# A minibinder on a head decoration protein

## The starting design and how it sits

We begin with a 72-residue minibinder that lays its helix across the strands of its target, a head decoration protein from Myxococcaceae.

Target: MSAPHISQIGAFVAARLGTPPAATPAGTRQGTGYDRLVLGESCVLVAATGAVTGGPTAQGYEVKLQHSSDNGADDAWTDFVPAGPGSASVQLTAANAFAEKDVDLGAAKQFIRVAESTTLTGGTSPSLHACAFVVFGGAMTLPV

Starting design: SPNELLRLEPPVEGDLWEGVVERARPNLFIVRALNLDAEDPGPEGRRRFTIPARRATEAMGFAMIALAEALQ

Structure prediction before any mutation:
Amino acid sequence: MSAPHISQIGAFVAARLGTPPAATPAGTRQGTGYDRLVLGESCVLVAATGAVTGGPTAQGYEVKLQHSSDNGADDAWTDFVPAGPGSASVQLTAANAFAEKDVDLGAAKQFIRVAESTTLTGGTSPSLHACAFVVFGGAMTLPV
Amino acid sequence: SPNELLRLEPPVEGDLWEGVVERARPNLFIVRALNLDAEDPGPEGRRRFTIPARRATEAMGFAMIALAEALQ
């Protein structure tokens, strides 16, 4: 009657990059599609920000999960709405900040990706260092 | 144990990096990043970050930002 242990020997928590860490201008980026039927039925969506450059008066970083049945081939990516309350998104408005959210992927189509939106108000060639990644449940069942 | 293997896929900055996150104290992590695409990584391909954080995901997120800033 013991719960499974997560340890450094014999068990791994594998993260998948959502959007790469970079100094980004205002705009959108979309990450690689991941097969959640292989990776797991739950995840933690993680976002972090670093330095802001160019002197903007405000910045925003929003990341969300999108899904598709065929990795976007014929079934265009759409925003994933998890079962139950809440959303599959996190938002940050400060530099050097962090947010995460547990997401139940049970109602999602086969493929999941991160979509990000960066907003920057004012400044001269402003940018925000930011990244997002996903930690899938059951990652230890995958080769690592 | 506080040590976890976090692997970034797809690569950061064109190279594949592997991060190992270790909780050194309750609110402090050490993140070691290794460039897996380098045959002999040297100091530039072996990075160590000391990150104030409450959890491993927070430490990894800030370490990825720090790595990207350092590689620019």
């Amino acid at each position: 009657m013991s719960a499974p242990h997560i340890s450094q020997i014999g068990a791994f928590v594998a993260a998948r990059l959502g959007t790469p860490p970079a100094a980004t201008p205002a705009g959108t980026r979309q990450g690689t599609g991941y097969d959640r039927l292989v990776l797991g039925e739950s995840c933690v969506l993680v976002a972090a920000t670093g330095a802001v450059t160019g002197g903007p008066t405000a910045q925003g970083y929003e990341v969300k999960l999108q899904h598709s049945s065929d990795n976007g081939a014929d079934d265009a990516w759409t925003d994933f709405v998890p079962a139950g309350p809440g959303s599959a998104s996190v938002q940050l408005t400060a530099a050097n900040a962090f947010a995460e959210k547990d997401v139940d992927l049970g109602a999602a189509k086969q493929f999941i990706r991160v979509a990000e939106s960066t907003t920057l108000t004012g400044g001269t060639s402003p940018s925000l260092h930011a990244c997002a990644f996903v930690v899938f449940g059951g990652a230890m069942t995958l080769p690592v | 144990s506080p040590n976890e293997l976090l692997r970034l896929e797809p690569p950061v900055e064109g190279d594949l990096w592997e991060g190992v996150v270790e909780r050194a104290r309750p609110n402090l992590f050490i993140v070691r990043a290794l460039n897996l695409d380098a045959e002999d990584p040297g100091p530039e391909g072996r990075r160590r970050f000391t990150i104030p954080a409450r959890r491993a995901t927070e430490a990894m997120g800030f370490a990825m930002i720090a790595l990207a800033e350092a590689l620019q």

Every structure and binding effect here comes from computation, not measurement.

Let's walk along the binder. Arg55, just before the helix, forms a salt bridge with target Glu100, and Thr57 hydrogen-bonds to the same residue. Binder Glu58 and Phe62 lean on target Phe98, while binder Met60 and Met64 cover target Phe133. Farther along, binder Ile65, Glu69 and Gln72 gather around target His129. We compare each mutant with the baseline, the best design so far.

## The helix and the first strand

We first evaluate Phe62Ile/Met64Lys/Ala68Met, which is predicted to bind far more weakly than the baseline. The original residues cover target Pro21, Asn96 through Phe98, Cys131 and Phe133, and the mutant has no reliable placement. Burying lysine on this largely nonpolar surface may be costly, but we cannot separate the three substitutions.

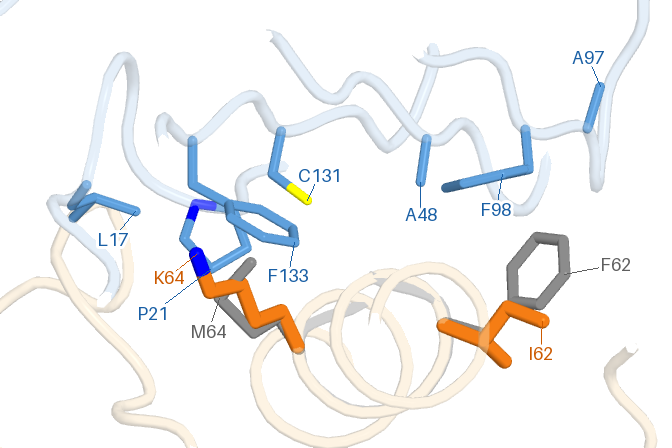
Phe62Ile/Met64Lys is overlaid on the earlier pose, with old side chains gray, new ones orange and target residues, including Pro21, Phe98 and Phe133, blue. Throughout, dashed lines are the polar contacts of just the one model drawn; the text follows the consensus of the predictions, so the two can differ.

Glu4Asp/Leu5Met/Glu58Phe behaves in the model as a severely compromised binder. In the baseline, binder Leu5 meets target Phe12, binder Glu58 meets target Phe98, and binder Glu4 has no steady partner. The mutant's position is uncertain, so we cannot tell which change matters.

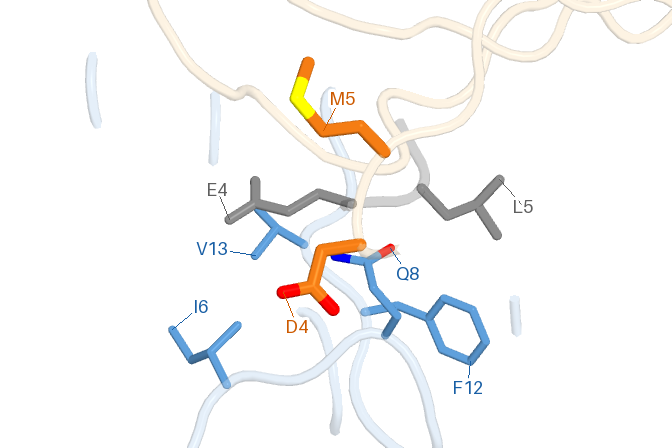
Glu4Asp/Leu5Met is overlaid on the earlier pose near target Ile6, Gln8, Phe12 and Val13.

Following Phe62His, the complex is predicted to be much less stable, with no well-defined arrangement. The phenylalanine lies against target Asn96, Ala97 and Phe98. In this starting design, it probably supplies packing that the smaller, more polar ring cannot replace.

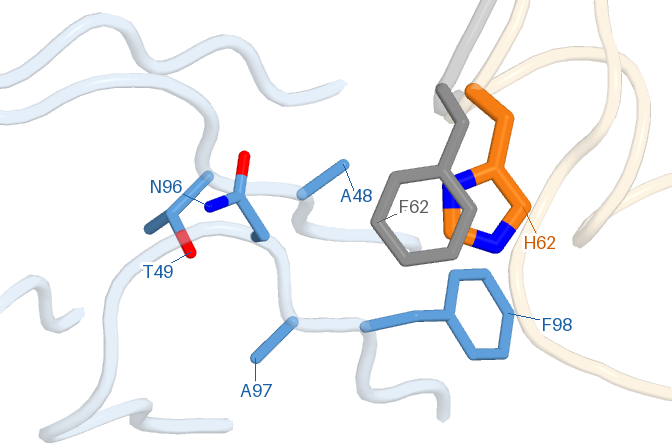
Phe62His appears beside target Asn96, Ala97 and Phe98.

With Leu6Phe/Arg7Leu/Thr57Val, the binder is expected to grip far worse, and it docks unconvincingly. Binder Leu6 and Arg7 only graze target Ala15, whereas binder Thr57 nestles among target Val46, Phe98 and Phe133. Valine has threonine's shape but lacks the hydroxyl to bond with target Glu100, which is one possible cause.

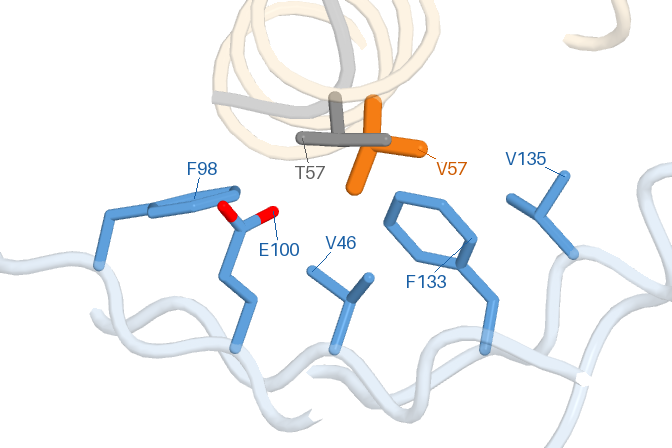
Thr57Val appears among target Val46, Phe98, Glu100 and Phe133.

Next is Ile65Val, computed to bind far more weakly than the baseline. The isoleucine fits against target Thr49, His129, Ala130 and Cys131. Valine is just one carbon shorter, yet the binder can no longer be placed reliably, suggesting that this spot needs filling.

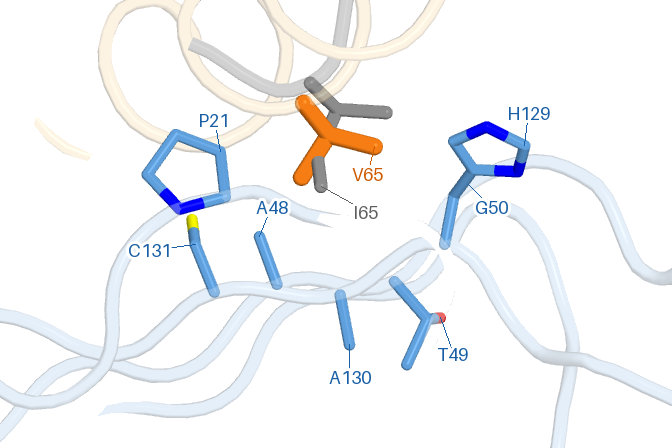
Ile65Val is shown with target Thr49, His129, Ala130 and Cys131.

## The loop after the first strand, and the middle of the helix

Glu9Arg behaves as a greatly improved binder in the prediction and becomes the baseline. The glutamate only brushes target Leu17 and Tyr34. The arginine makes backbone-to-backbone hydrogen bonds with target Ala15 and Leu17 and rests against target Arg16. Binder Leu6 now reaches target Val135, and binder Leu8 settles onto target Ala15 and Arg16.

Notice that two positive charges end up close together, so attraction to target Arg16 cannot explain the gain. More likely, this whole stretch seats better along the target's strand.

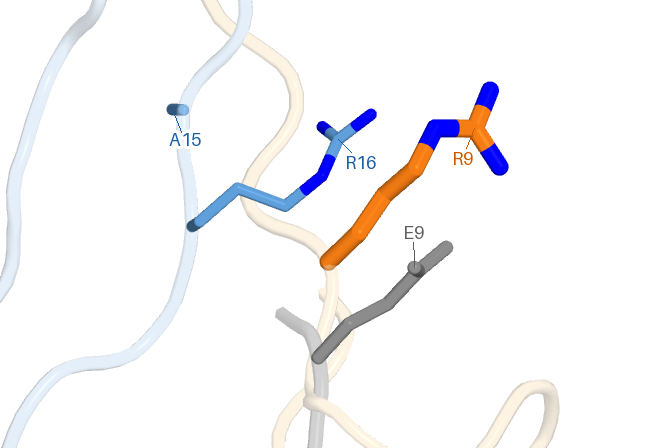
Glu9Arg appears beside target Ala15 and Arg16.

Following Pro11Thr/Ala24Glu/Phe62Leu, the modelled complex is more stable, and we carry all three forward. Binder position 11 trades packing on target Leu17 and Thr32 for light contact with Leu17, Pro20 and Pro21. Its neighbours engage: binder Pro10 meets target Leu17 and Pro21, and binder Val12 joins it on that proline. Binder Arg9 gives up its bond to target Ala15 and its contact with the like-charged Arg16.

Meanwhile, binder Leu62 only skims target Ala48 and Ala97, and binder position 24 still has no steady contact. Repacking of the loop may explain the gain, though no substitution is isolated.

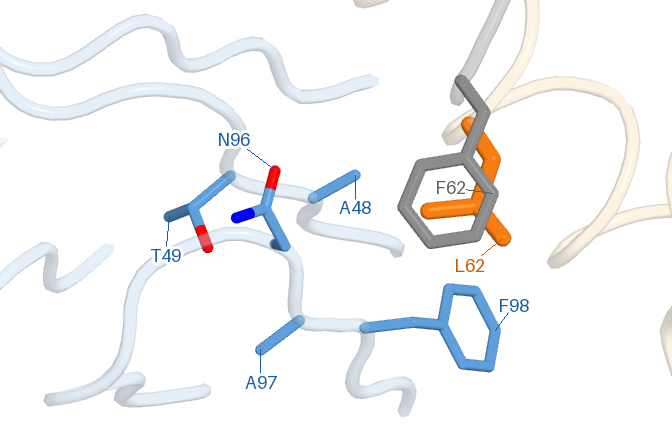
Phe62Leu is shown with target Ala48, Ala97 and Phe98.

With Leu62Lys, the predicted grip is about the same, so we keep leucine. Its light contacts vanish with lysine at no evident cost. This baseline apparently depends less on position 62 than the starting design does.

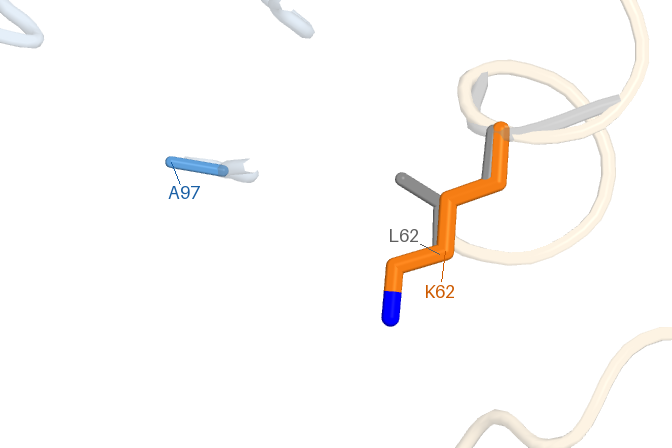
Leu62Lys appears near target Ala97.

## The helix ends and the neighbouring strand

We now evaluate Thr11Ala/Gly61Tyr/Glu69Asn, predicted to bind far more weakly and left without a dependable pose. Binder Thr11 makes only light contacts, but binder Glu69 hydrogen-bonds to the backbone of target Ala51, which the shorter asparagine may not reach. Binder Gly61 faces target Ala48, Cys131 and Phe133, where tyrosine may not fit.

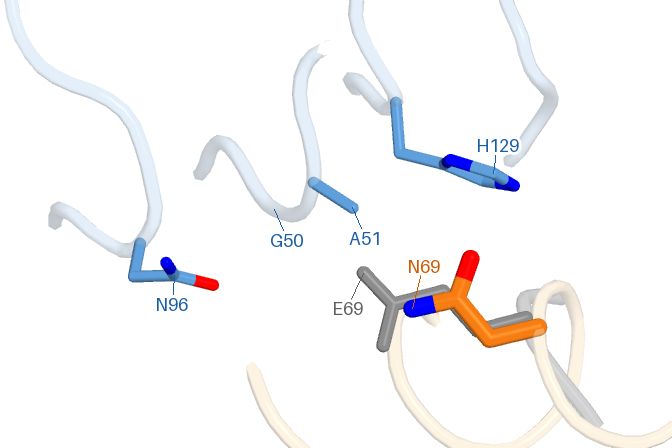
Glu69Asn is overlaid on the earlier pose near target Gly50, Ala51 and His129.

Arg55Ser/Leu62Lys/Glu69Val is modelled as a badly compromised binder. The salt bridge to target Glu100 and the bond to target Ala51 disappear, and none of the new residues holds a steady contact. The binder shifts, losing packing at its Pro10, Thr57 and Ile65. Since Leu62Lys alone is tolerated, we suspect the loss of one or both polar anchors.

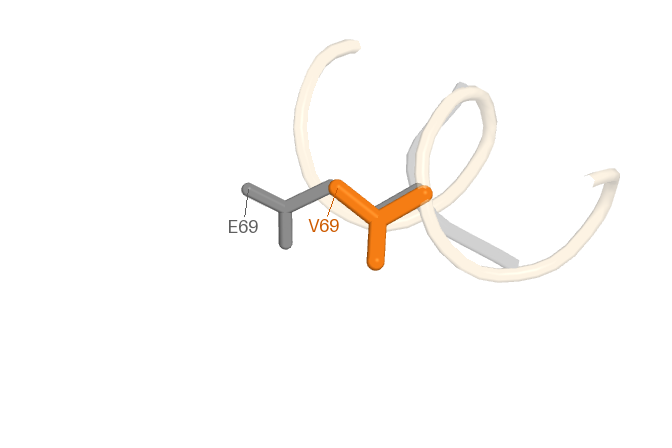
Glu69Val is shown with the old binder overlaid on the new pose and no target residue close enough to draw.

Following Leu6Ala/Arg9Trp/Glu58Val, the computed complex is far less stable and its geometry unclear. In the baseline, these positions respectively rest on target Val135, graze Leu17 and lean on Phe98. Shortening the leucine plausibly removes useful packing, although either other substitution could contribute.

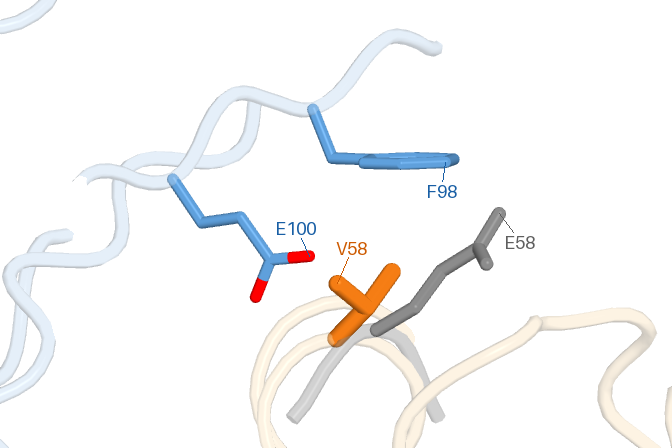
Glu58Val appears beside target Phe98 and Glu100.

With Gln72Leu, the binder is expected to hold on about equally well, and glutamine stays. A hydrogen bond to target His129 gives way to a glancing contact, so that bond seems to contribute little.

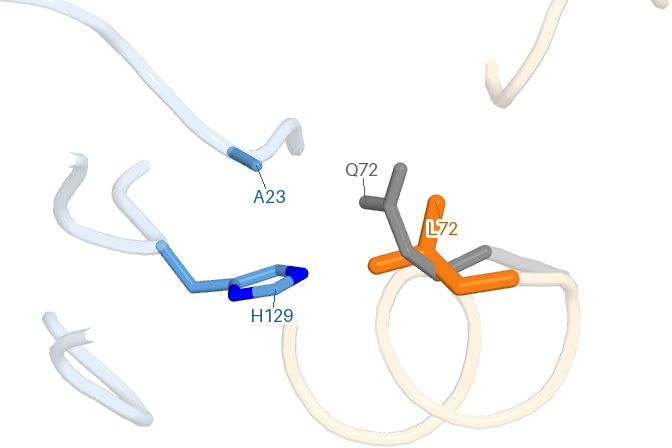
Gln72Leu is shown with target Ala23 and His129.

## The amino-terminal segment

Now consider Leu5Phe/Arg9Lys/Glu58Ile, for which predicted binding is far weaker, with no trustworthy placement. Binder Leu5 has no steady contact in this baseline, and binder Arg9 only brushes target Leu17. Once again, a large loss accompanies replacing binder Glu58, the neighbour of target Phe98, but that position never changes alone.

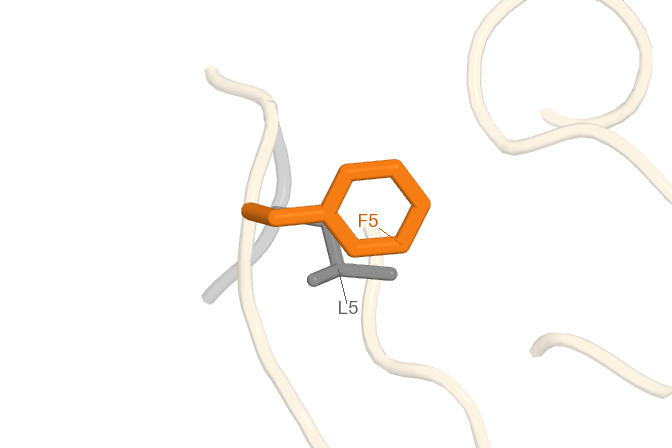
Leu5Phe is overlaid on the earlier pose, with no target residue close enough to draw.

Val12Ala comes out of the calculation as a severely compromised binder with no settled position. The valine sits against target Pro21, and alanine is probably too short to preserve that nonpolar contact.

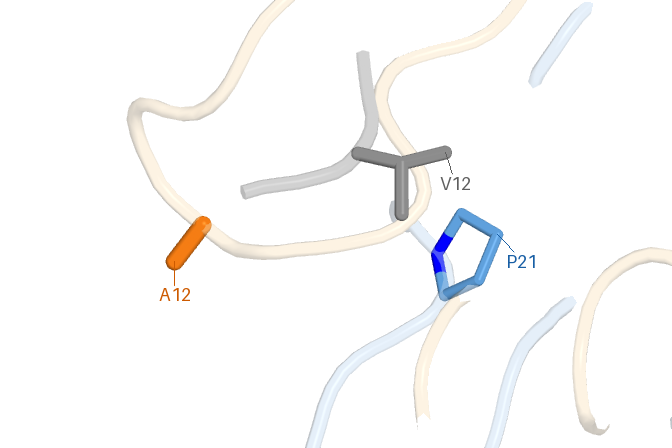
Val12Ala is overlaid on the earlier pose beside target Pro21.

Following Ser1Gln, the complex is predicted to be about equally stable, and the baseline stands. Neither residue makes steady contact with the target.

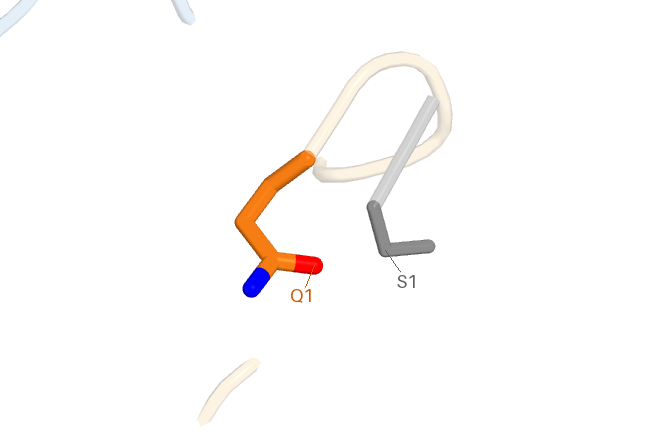
Ser1Gln is shown with no target residue close enough to draw.

With Ser1Asp, the modelled grip is again about the same, so serine stays. Aspartate also finds no partner. Binder Thr57 loses its packing on target Phe98, and binder Gln72 its bond to target His129, changes that the local contacts do not explain.

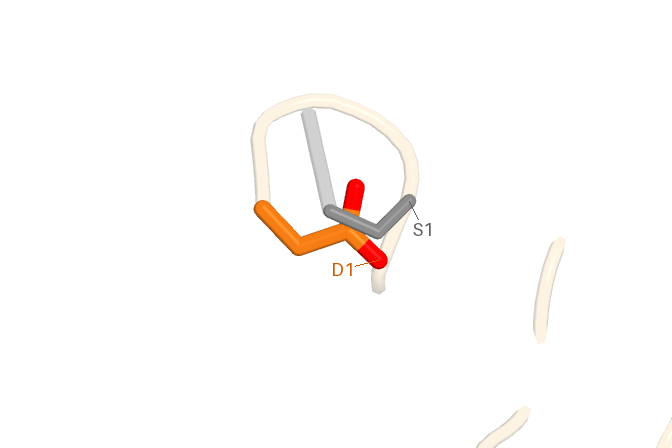
Ser1Asp appears with no target residue within drawing range.

## What this target wants

The best design in the series carries Glu9Arg/Pro11Thr/Ala24Glu/Phe62Leu. It is predicted to bind far better than the start, with a confidently modelled interface.

Final design: SPNELLRLRPTVEGDLWEGVVERERPNLFIVRALNLDAEDPGPEGRRRFTIPARRATEAMGLAMIALAEALQ

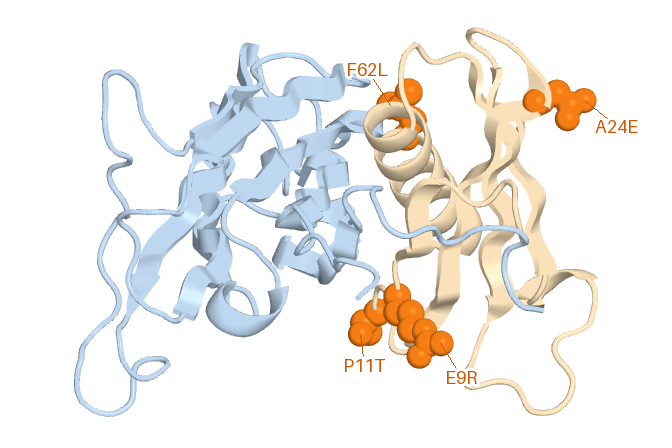
The final complex shows the target in pale blue and the binder in pale orange, with side chains that differ from the start as orange spheres.

The predictions favor a helix with a nonpolar middle and polar anchors. Binder Ile65 needs its full bulk against target Ala130 and Cys131, while binder Met60 covers target Phe133, and binder Met64 and Ala68 cover target Pro21. At one end, binder Arg55 and Thr57 pair with target Glu100, and at the other, binder Glu69 bonds to target Ala51. Our evidence for those anchors, and for keeping binder Glu58 and Gly61, comes only from combined substitutions.

The predictions also favor a second nonpolar patch, where binder Leu6, Leu8, Pro10 and Val12 run from target Val135 past Leu17 to Pro21, with arginine preferred over glutamate at binder position 9. They argue against trimming binder Val12 or Ile65, or stripping the anchors from both ends of the helix. Once both patches are in place, binder positions 1, 62 and 72 appear to leave us room for variation.